The target is a DUF3224 domain-containing protein from Pseudomonadota.

Target sequence: MHATGHFDVKVTPQTPDNPQARASGLARLSLDKQFHGDLDATSQGEMLAAGDGTTSGAYVALEKVTGKLHGRSGTFVLVHRALMVDGTPQEWTVVVVPGSGTGELAGLAGTMTITIAGGKHSYDLGYALPAR

Starting minibinder sequence: MSREERAAYDFAKSEYPGATLYPRKLRRNGRTLVVVEVREPNGLVYDVTYVIDGDDITFLGVVLLSPEEARRQARAR

In silico complex, binder last:
């Protein structure tokens, strides 16, 4: 099945507030999203990022999504991983964390594709739920 | 400001409300990149990088700048 729509996101950079954050110099950001469309939900997440400041780097993120997927209520977690090499995404994936689904979304599995065009974040969540 | 820089600026403004933004365009391997310097009111400075291809914007990454890097980059503007 595929759920499509768009989302708005607010990104809040975080002040390094512990010894590991200060020592590593990794970018730490909070993410707040409002999903619209087939996924009618909000999410809160955290992101860590590093790179050379132009063409190469990586980020990881986890975000908890709360709301309705095609009218089914529950929560789930998305995990992001990306590597960028010479301006090209190498391993950009956004996946439902196995076992994270709750409520009517128990057993949810899927992969999300995110694209940006015309200043809008569009998503396509290809997903499956257990029979019944 | 170029069209690509305007596009990246507007997109970053929606993601980083309240920040001061300075886009700069660069070319790499036939692709147009825009690095948006994001200066937060709390004093943090980040470079956020996008690839611009027509109407498509691809996020490439974000890095925290040290105070020294931030000052050097501001002087170069």
């Amino acid at each position: 099945m595929h759920a499509t729509g768009h989302f708005d996101v607010k990104v809040t950079p975080q002040t390094p507030d512990n010894p590991q954050a200060r020592a590593s110099g990794l970018a730490r950001l909070s993410l707040d999203k409002q999903f619209h469309g087939d996924l009618d939900a909000t999410s809160q997440g955290e992101m860590l990022a590093a790179g050379d400041g132009t063409t190469s780097g990586a980020y990881v993120a986890l975000e908890k999504v709360t709301g309705k997927l095609h009218g089914r209520s529950g929560t789930f977690v998305l995990v992001h991983r990306a590597l960028m090499v010479d301006g090209t995404p190498q391993e950009w994936t956004v996946v439902v964390v196995p076992g994270s689904g709750t409520g009517e979304l128990a057993g949810l599995a899927g992969t999300m594709t995110i694209t940006i065009a015309g200043g809008k974040h569009s998503y396509d969540l290809g997903y499956a739920l257990p029979a019944r | 400001m170029s069209r690509e820089e305007r596009a990246a600026y507007d997109f970053a403004k929606s993601e980083y409300p309240g920040a001061t933004l300075y886009p700069r365009k660069l070319r790499r391997n036939g692709r147009t990149l825009v690095v948006v310097e994001v200066r937060e009111p709390n004093g943090l400075v980040y470079d956020v990088t996008y690839v611009i291809d027509g109407d498509d914007i691809t996020f490439l990454g974000v890095v925290l700048l040290s105070p020294e890097e931030a000052r050097r980059q501001a002087r170069a503007r």

Every structure here, and every verdict on whether binding rises, falls or holds, is computed rather than measured.

## Candidate 1: Asp55Ile

Should Asp55Ile be avoided in the starting binder?

Prediction: Not necessarily; it looks neutral. Asp55 sits in a binder loop, where its backbone hydrogen-bonds to that of target Gly118. Isoleucine keeps this bond, which needs no particular side chain, and adds a contact with target Ala117 to no clear benefit. The starting design remains the parent, the best design so far and the one that receives the next change.

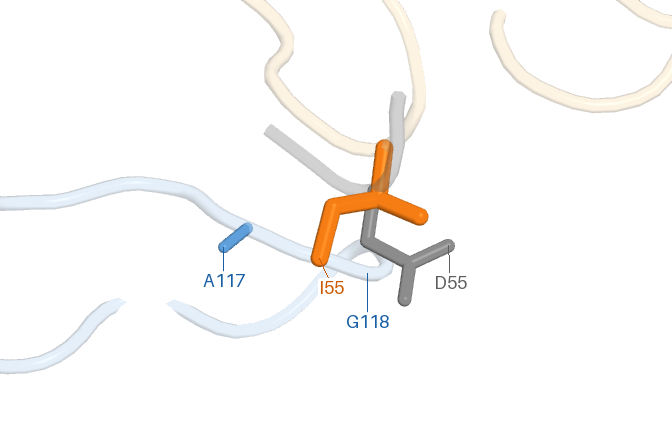
Asp55Ile beside target Ala117 and Gly118, with the old side chain in gray, the new one in orange and target residues in blue. In every panel, a dashed line is a polar contact in that particular model; the text goes by what most predictions agree on, which may be fewer bonds.

## Candidate 2: Asp56Leu

True or false: the Asp56Leu variant binds the target less tightly than the parent does.

Prediction: False; it is expected to bind more tightly. On the binder's fourth strand, Asp56 only grazes target Ile116 and Ala117, whereas leucine rests against Ala117. A nonpolar side chain plausibly suits these neighbors better than a charge. Elsewhere, binder Leu33 and Thr49 gain packing against target Thr54 and Gly53, respectively, while binder Val63 leaves target Gly51 and Gly53. Asp56Leu is carried forward.

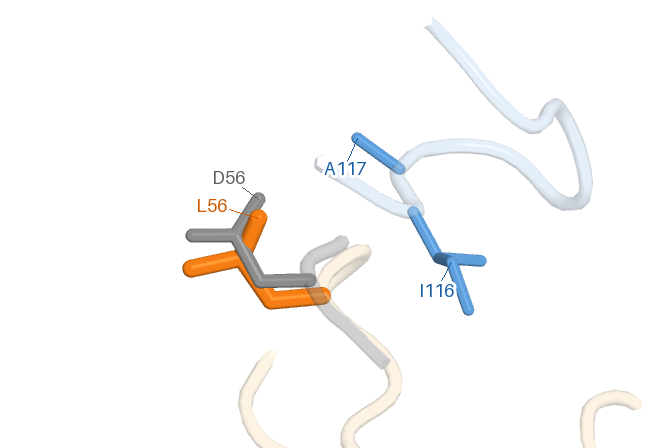
Asp56Leu with target Ile116 and Ala117.

## Candidate 3: Arg28Asn

Tighter or looser binding after Arg28Asn?

Prediction: Neither, really. In the parent, Arg28 on the first strand has no lasting contact with the target. The shorter, uncharged asparagine meets target Thr55, and binder Leu33 switches from target Thr54 to Thr55. Other nearby contacts come and go, apparently evening out, and the parent keeps Arg28.

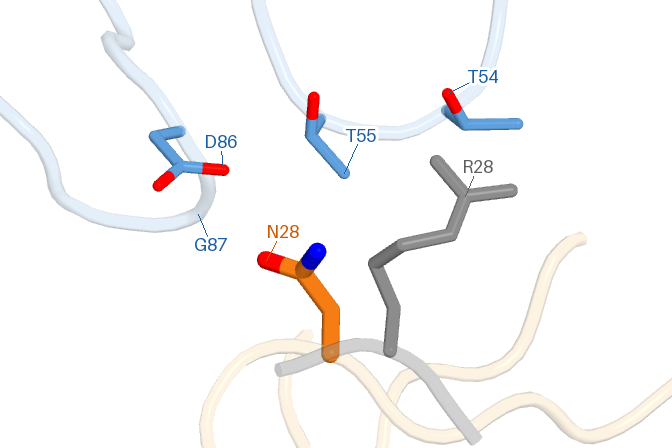
Arg28Asn with target Thr54, Thr55, Asp86 and Gly87.

## Candidate 4: Phe11Leu

Would Phe11Leu hurt how this binder sticks to the target?

Prediction: No, it should actually help a great deal. From the binder's first helix, Phe11 lies against target Ile116, Gly119 and His121. Leucine keeps only the Ile116 contact, so the gain may come from fit, with a smaller aliphatic group settling in more easily than a rigid ring. Binder Arg31 also gains a hydrogen bond to target Thr88, while binder Leu56 loses its contact with target Ala117. This candidate becomes the parent.

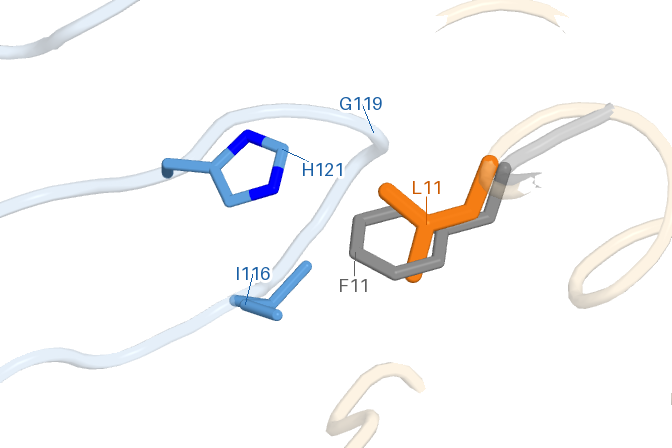
Phe11Leu with target Ile116, Gly119 and His121.

## Candidate 5: Phe59Tyr

Should Phe59Tyr be avoided?

Prediction: Yes, computed binding drops. Binder Phe59, on the fourth strand, nestles against target Met47 and the target's own Tyr59. Its replacement loses both contacts and merely brushes target Met84, and binder Thr49 loses its hydrogen bond to the backbone of target Gly53. Tyrosine adds only a hydroxyl, which this largely nonpolar patch may have no room or partner for. Phe59 stays.

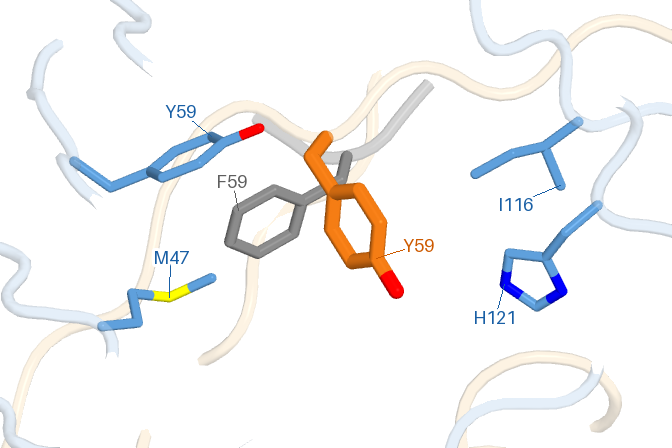
The binder's Phe59Tyr with target Met47, Tyr59, Ile116 and His121.

## Candidate 6: Asp55Thr

True or false: Asp55Thr leaves the binder with a weaker hold than the parent's.

Prediction: False; modelled binding is roughly equal. In the current parent, loop residue Asp55 only skims target Ile116, Ala117 and Gly118. With threonine, the backbone hydrogen bond to Gly118 seen in the starting design returns, but it brings no evident advantage and the change is set aside.

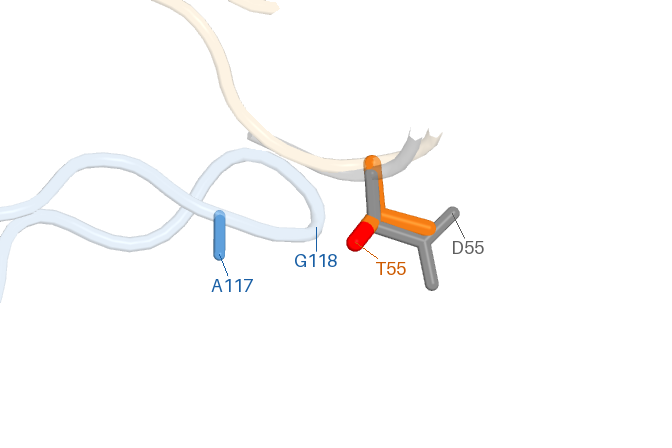
Asp55Thr with target Ala117 and Gly118.

## Candidate 7: Val62Met

Is binding tighter or looser after Val62Met?

Prediction: Looser. On the binder's fourth strand, valine and methionine both touch target Ala27 and Leu29. However, binder Leu44 loses contact with target Thr15, and binder Leu64 with target Ala27, while other contacts form farther away. The long methionine may displace its neighbors where the compact, strand-favoring valine fits neatly. The parent keeps Val62.

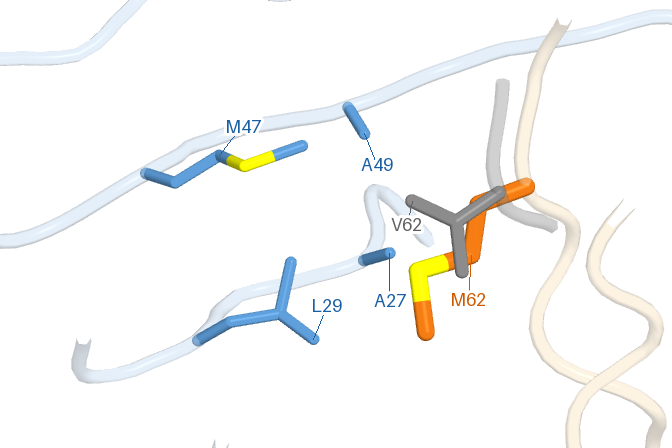
Val62Met with target Ala27, Leu29, Met47 and Ala49.

## Candidate 8: Asp55Glu

Would Asp55Glu weaken the binder's grip?

Prediction: No, likely no real effect. Glutamate keeps the loop's negative charge on a longer side chain, and its backbone hydrogen-bonds to target Gly118. Isoleucine and threonine make the same bond with the same outcome, suggesting that the side chain matters little here. Asp55 stays.

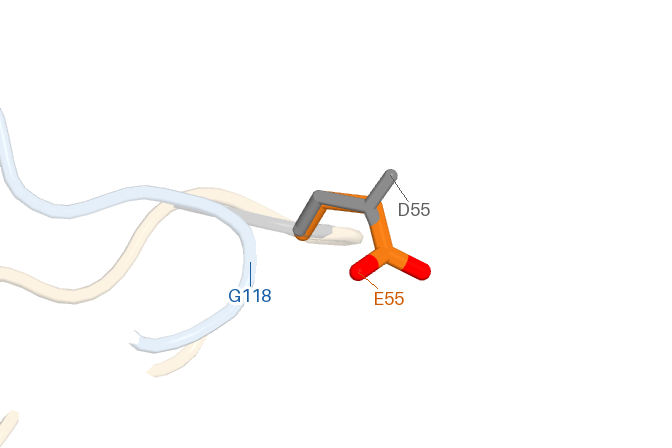
Asp55Glu with target Gly118.

## Candidate 9: Gly61Met

Is Gly61Met a change to avoid?

Prediction: Not necessarily; it comes out neutral. Gly61, on the binder's fourth strand, has no side chain and no consistent target contact. Methionine reaches target Gly51, the stretch from Gly53 to Ser56, and Met84. All that added contact yields no predicted gain, perhaps because ordering a flexible side chain against a loop has its own cost. The parent is unchanged.

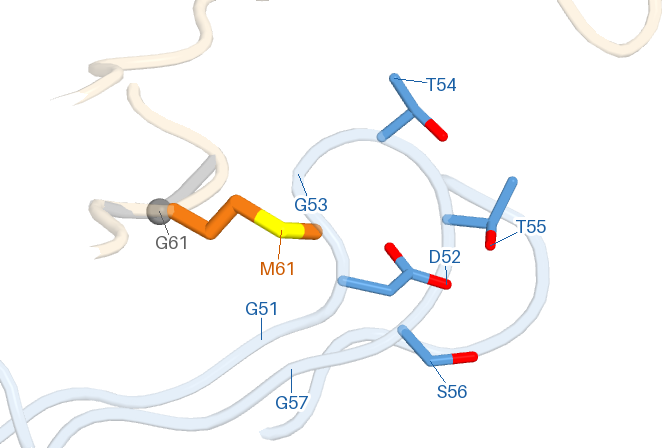
Gly61Met with the target segment from Gly51 to Gly57.

## Candidate 10: Leu60Trp

True or false: the Leu60Trp variant binds less tightly than the parent.

Prediction: False; the two should bind about equally. Leu60, also on the binder's fourth strand, leans on target Met84 and Pro89. The broad tryptophan ring keeps both and extends to target Thr54, Gly87 and Thr88. There seems to be room for bulk between these loops but little reward for it, so Leu60 stays.

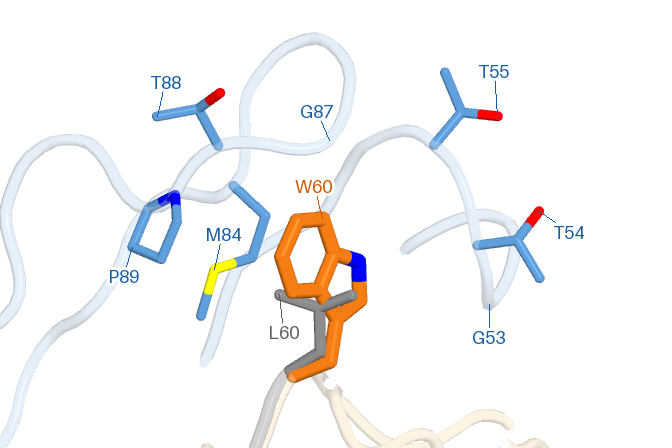
Leu60Trp with nearby target residues, including Thr54, Met84, Gly87, Thr88 and Pro89.

## Candidate 11: Ile57Leu

Does Ile57Leu tighten binding or loosen it?

Prediction: Neither, really. Binder Ile57 ties the fourth strand to target Ile116 through a backbone-to-backbone hydrogen bond and nonpolar packing. Leucine, the same size but differently branched, preserves both, which probably explains the tie. The parent keeps Ile57.

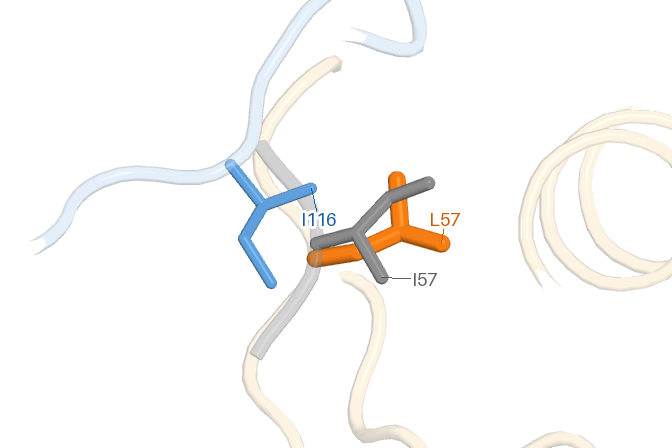
Ile57Leu with target Ile116.

## Candidate 12: Leu11His

Would Leu11His hurt the binder's hold on the target?

Prediction: Yes, it's predicted to hurt badly. Leu11 on the binder's first helix contacts target Ile116, and histidine touches both Ile116 and target His121. A polar ring is probably a poor partner for the greasy isoleucine. Phenylalanine also reaches His121 and also ranks far below leucine, so shape may matter as well as polarity. Leu11 stays.

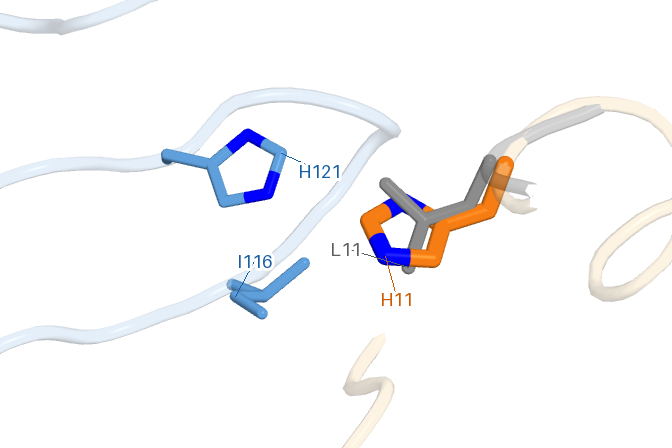
Leu11His with target Ile116 and His121.

## Candidate 13: Glu15Gly

Should a designer steer clear of Glu15Gly?

Prediction: Yes, expected binding falls sharply. Glu15, in the binder's first helix, lies against target Val9 and His121, hydrogen-bonds to His121, and makes a backbone-to-backbone hydrogen bond with target Val11. Glycine retains only a faint touch on target Val9 and Lys10.

The whole binder shifts, with its Tyr16 and Glu40 leaving target Pro13 and its Pro17 leaving target Lys10. New contacts from binder Leu11 do not compensate. Removing the side chain and loosening the backbone likely releases an anchor, and the parent keeps Glu15.

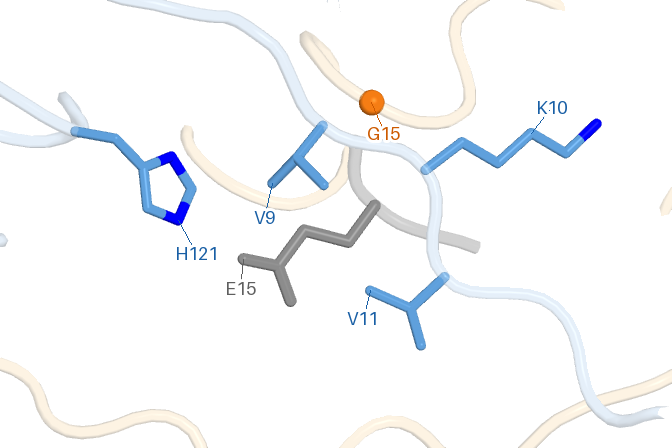
Glu15Gly with target Val9, Lys10, Val11 and His121.

## Candidate 14: Tyr46Val

True or false: Tyr46Val makes binding looser than in the parent.

Prediction: False; computed binding is tighter. On the binder's third strand, Tyr46 contacts target Pro13 and Ala27 and hydrogen-bonds to the backbone of target Gln14. Valine keeps only the Pro13 contact, so the contacts alone don't explain the gain. Its small size and preference for strands may help the binder settle. Tyr46Val is carried forward.

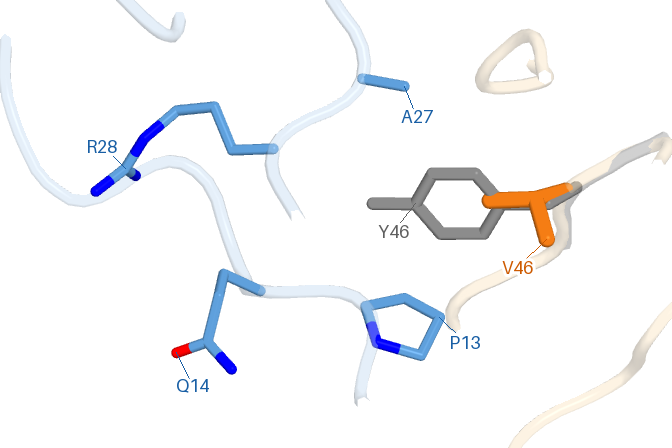
Tyr46Val with target Pro13, Gln14, Ala27 and Arg28.

## Candidate 15: Thr32Asp

A tighter or a looser hold with Thr32Asp?

Prediction: Much the same. Neither threonine nor aspartate at this position on the binder's second strand stays in touch with the target, so the new charge probably goes unfelt. Binder Thr49 picks up a contact with target Thr54 to little effect, and the change is not kept.

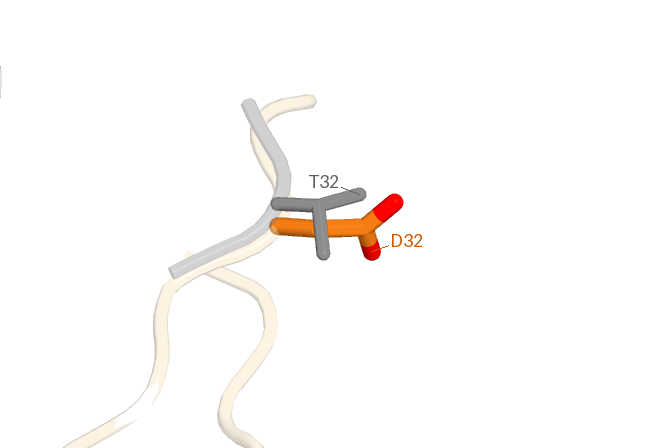
Thr32Asp, with no target residue near enough to show.

## Candidate 16: Glu40Met

Would Glu40Met hurt how well the binder sticks?

Prediction: No, it should make little difference. Glu40, on the binder's second strand, rests against target Pro13, and methionine does likewise. The contact probably relies on the carbon chain that both offer, with the charge contributing little. Glu40 stays.

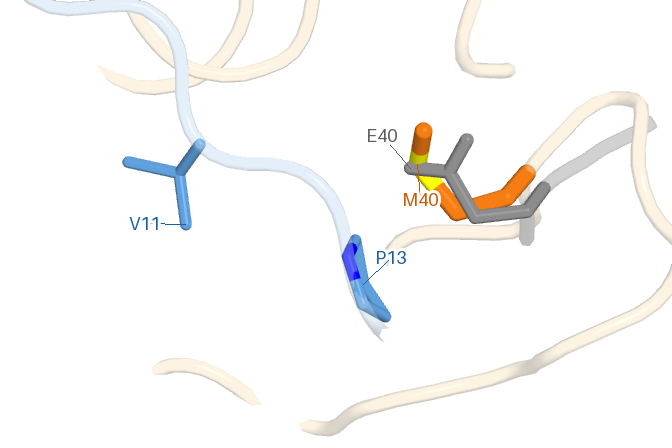
Glu40Met with target Val11 and Pro13.

## What this target wants

The best design overall is candidate 14, which carries Phe11Leu/Tyr46Val/Asp56Leu. It is predicted to bind far better than the starting design, and its interface is modelled with confidence.

Final sequence: MSREERAAYDLAKSEYPGATLYPRKLRRNGRTLVVVEVREPNGLVVDVTYVIDGDLITFLGVVLLSPEEARRQARAR

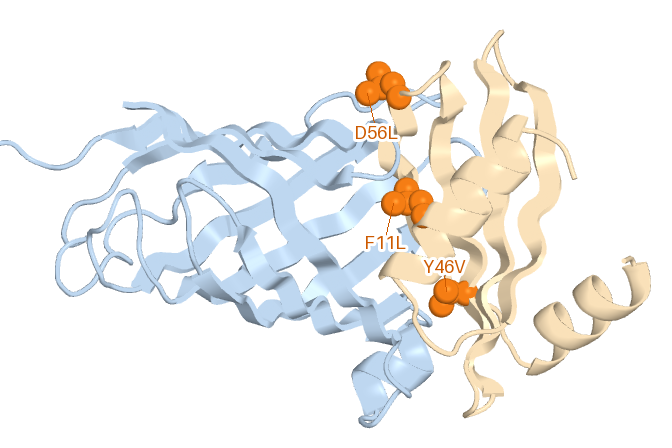
The whole final complex, with the target in pale blue, the binder in pale orange and the side chains of Phe11Leu/Tyr46Val/Asp56Leu as orange spheres.

The predictions favor modestly sized nonpolar side chains at several binder positions. Leucine at 11, against target Ile116, does far better than phenylalanine or histidine. Valine is preferred to tyrosine at 46, beside target Pro13, and to methionine at 62, beside target Leu29. Leucine beats aspartate at 56, although its contact with target Ala117 does not persist.

They also favor keeping the binder's apparent anchors: Glu15, hydrogen-bonded to target Val11 and His121, and Phe59, with its plain ring against target Met47 and Tyr59. Glycine at 15 and tyrosine at 59 are best avoided. Binder position 57 pairs with target Ile116 about equally well as isoleucine or leucine.

The changes tried at binder positions 28, 32, 40, 55, 60 and 61 make little predicted difference, even when they add contacts. This target appears to reward a side chain's fit more than its reach.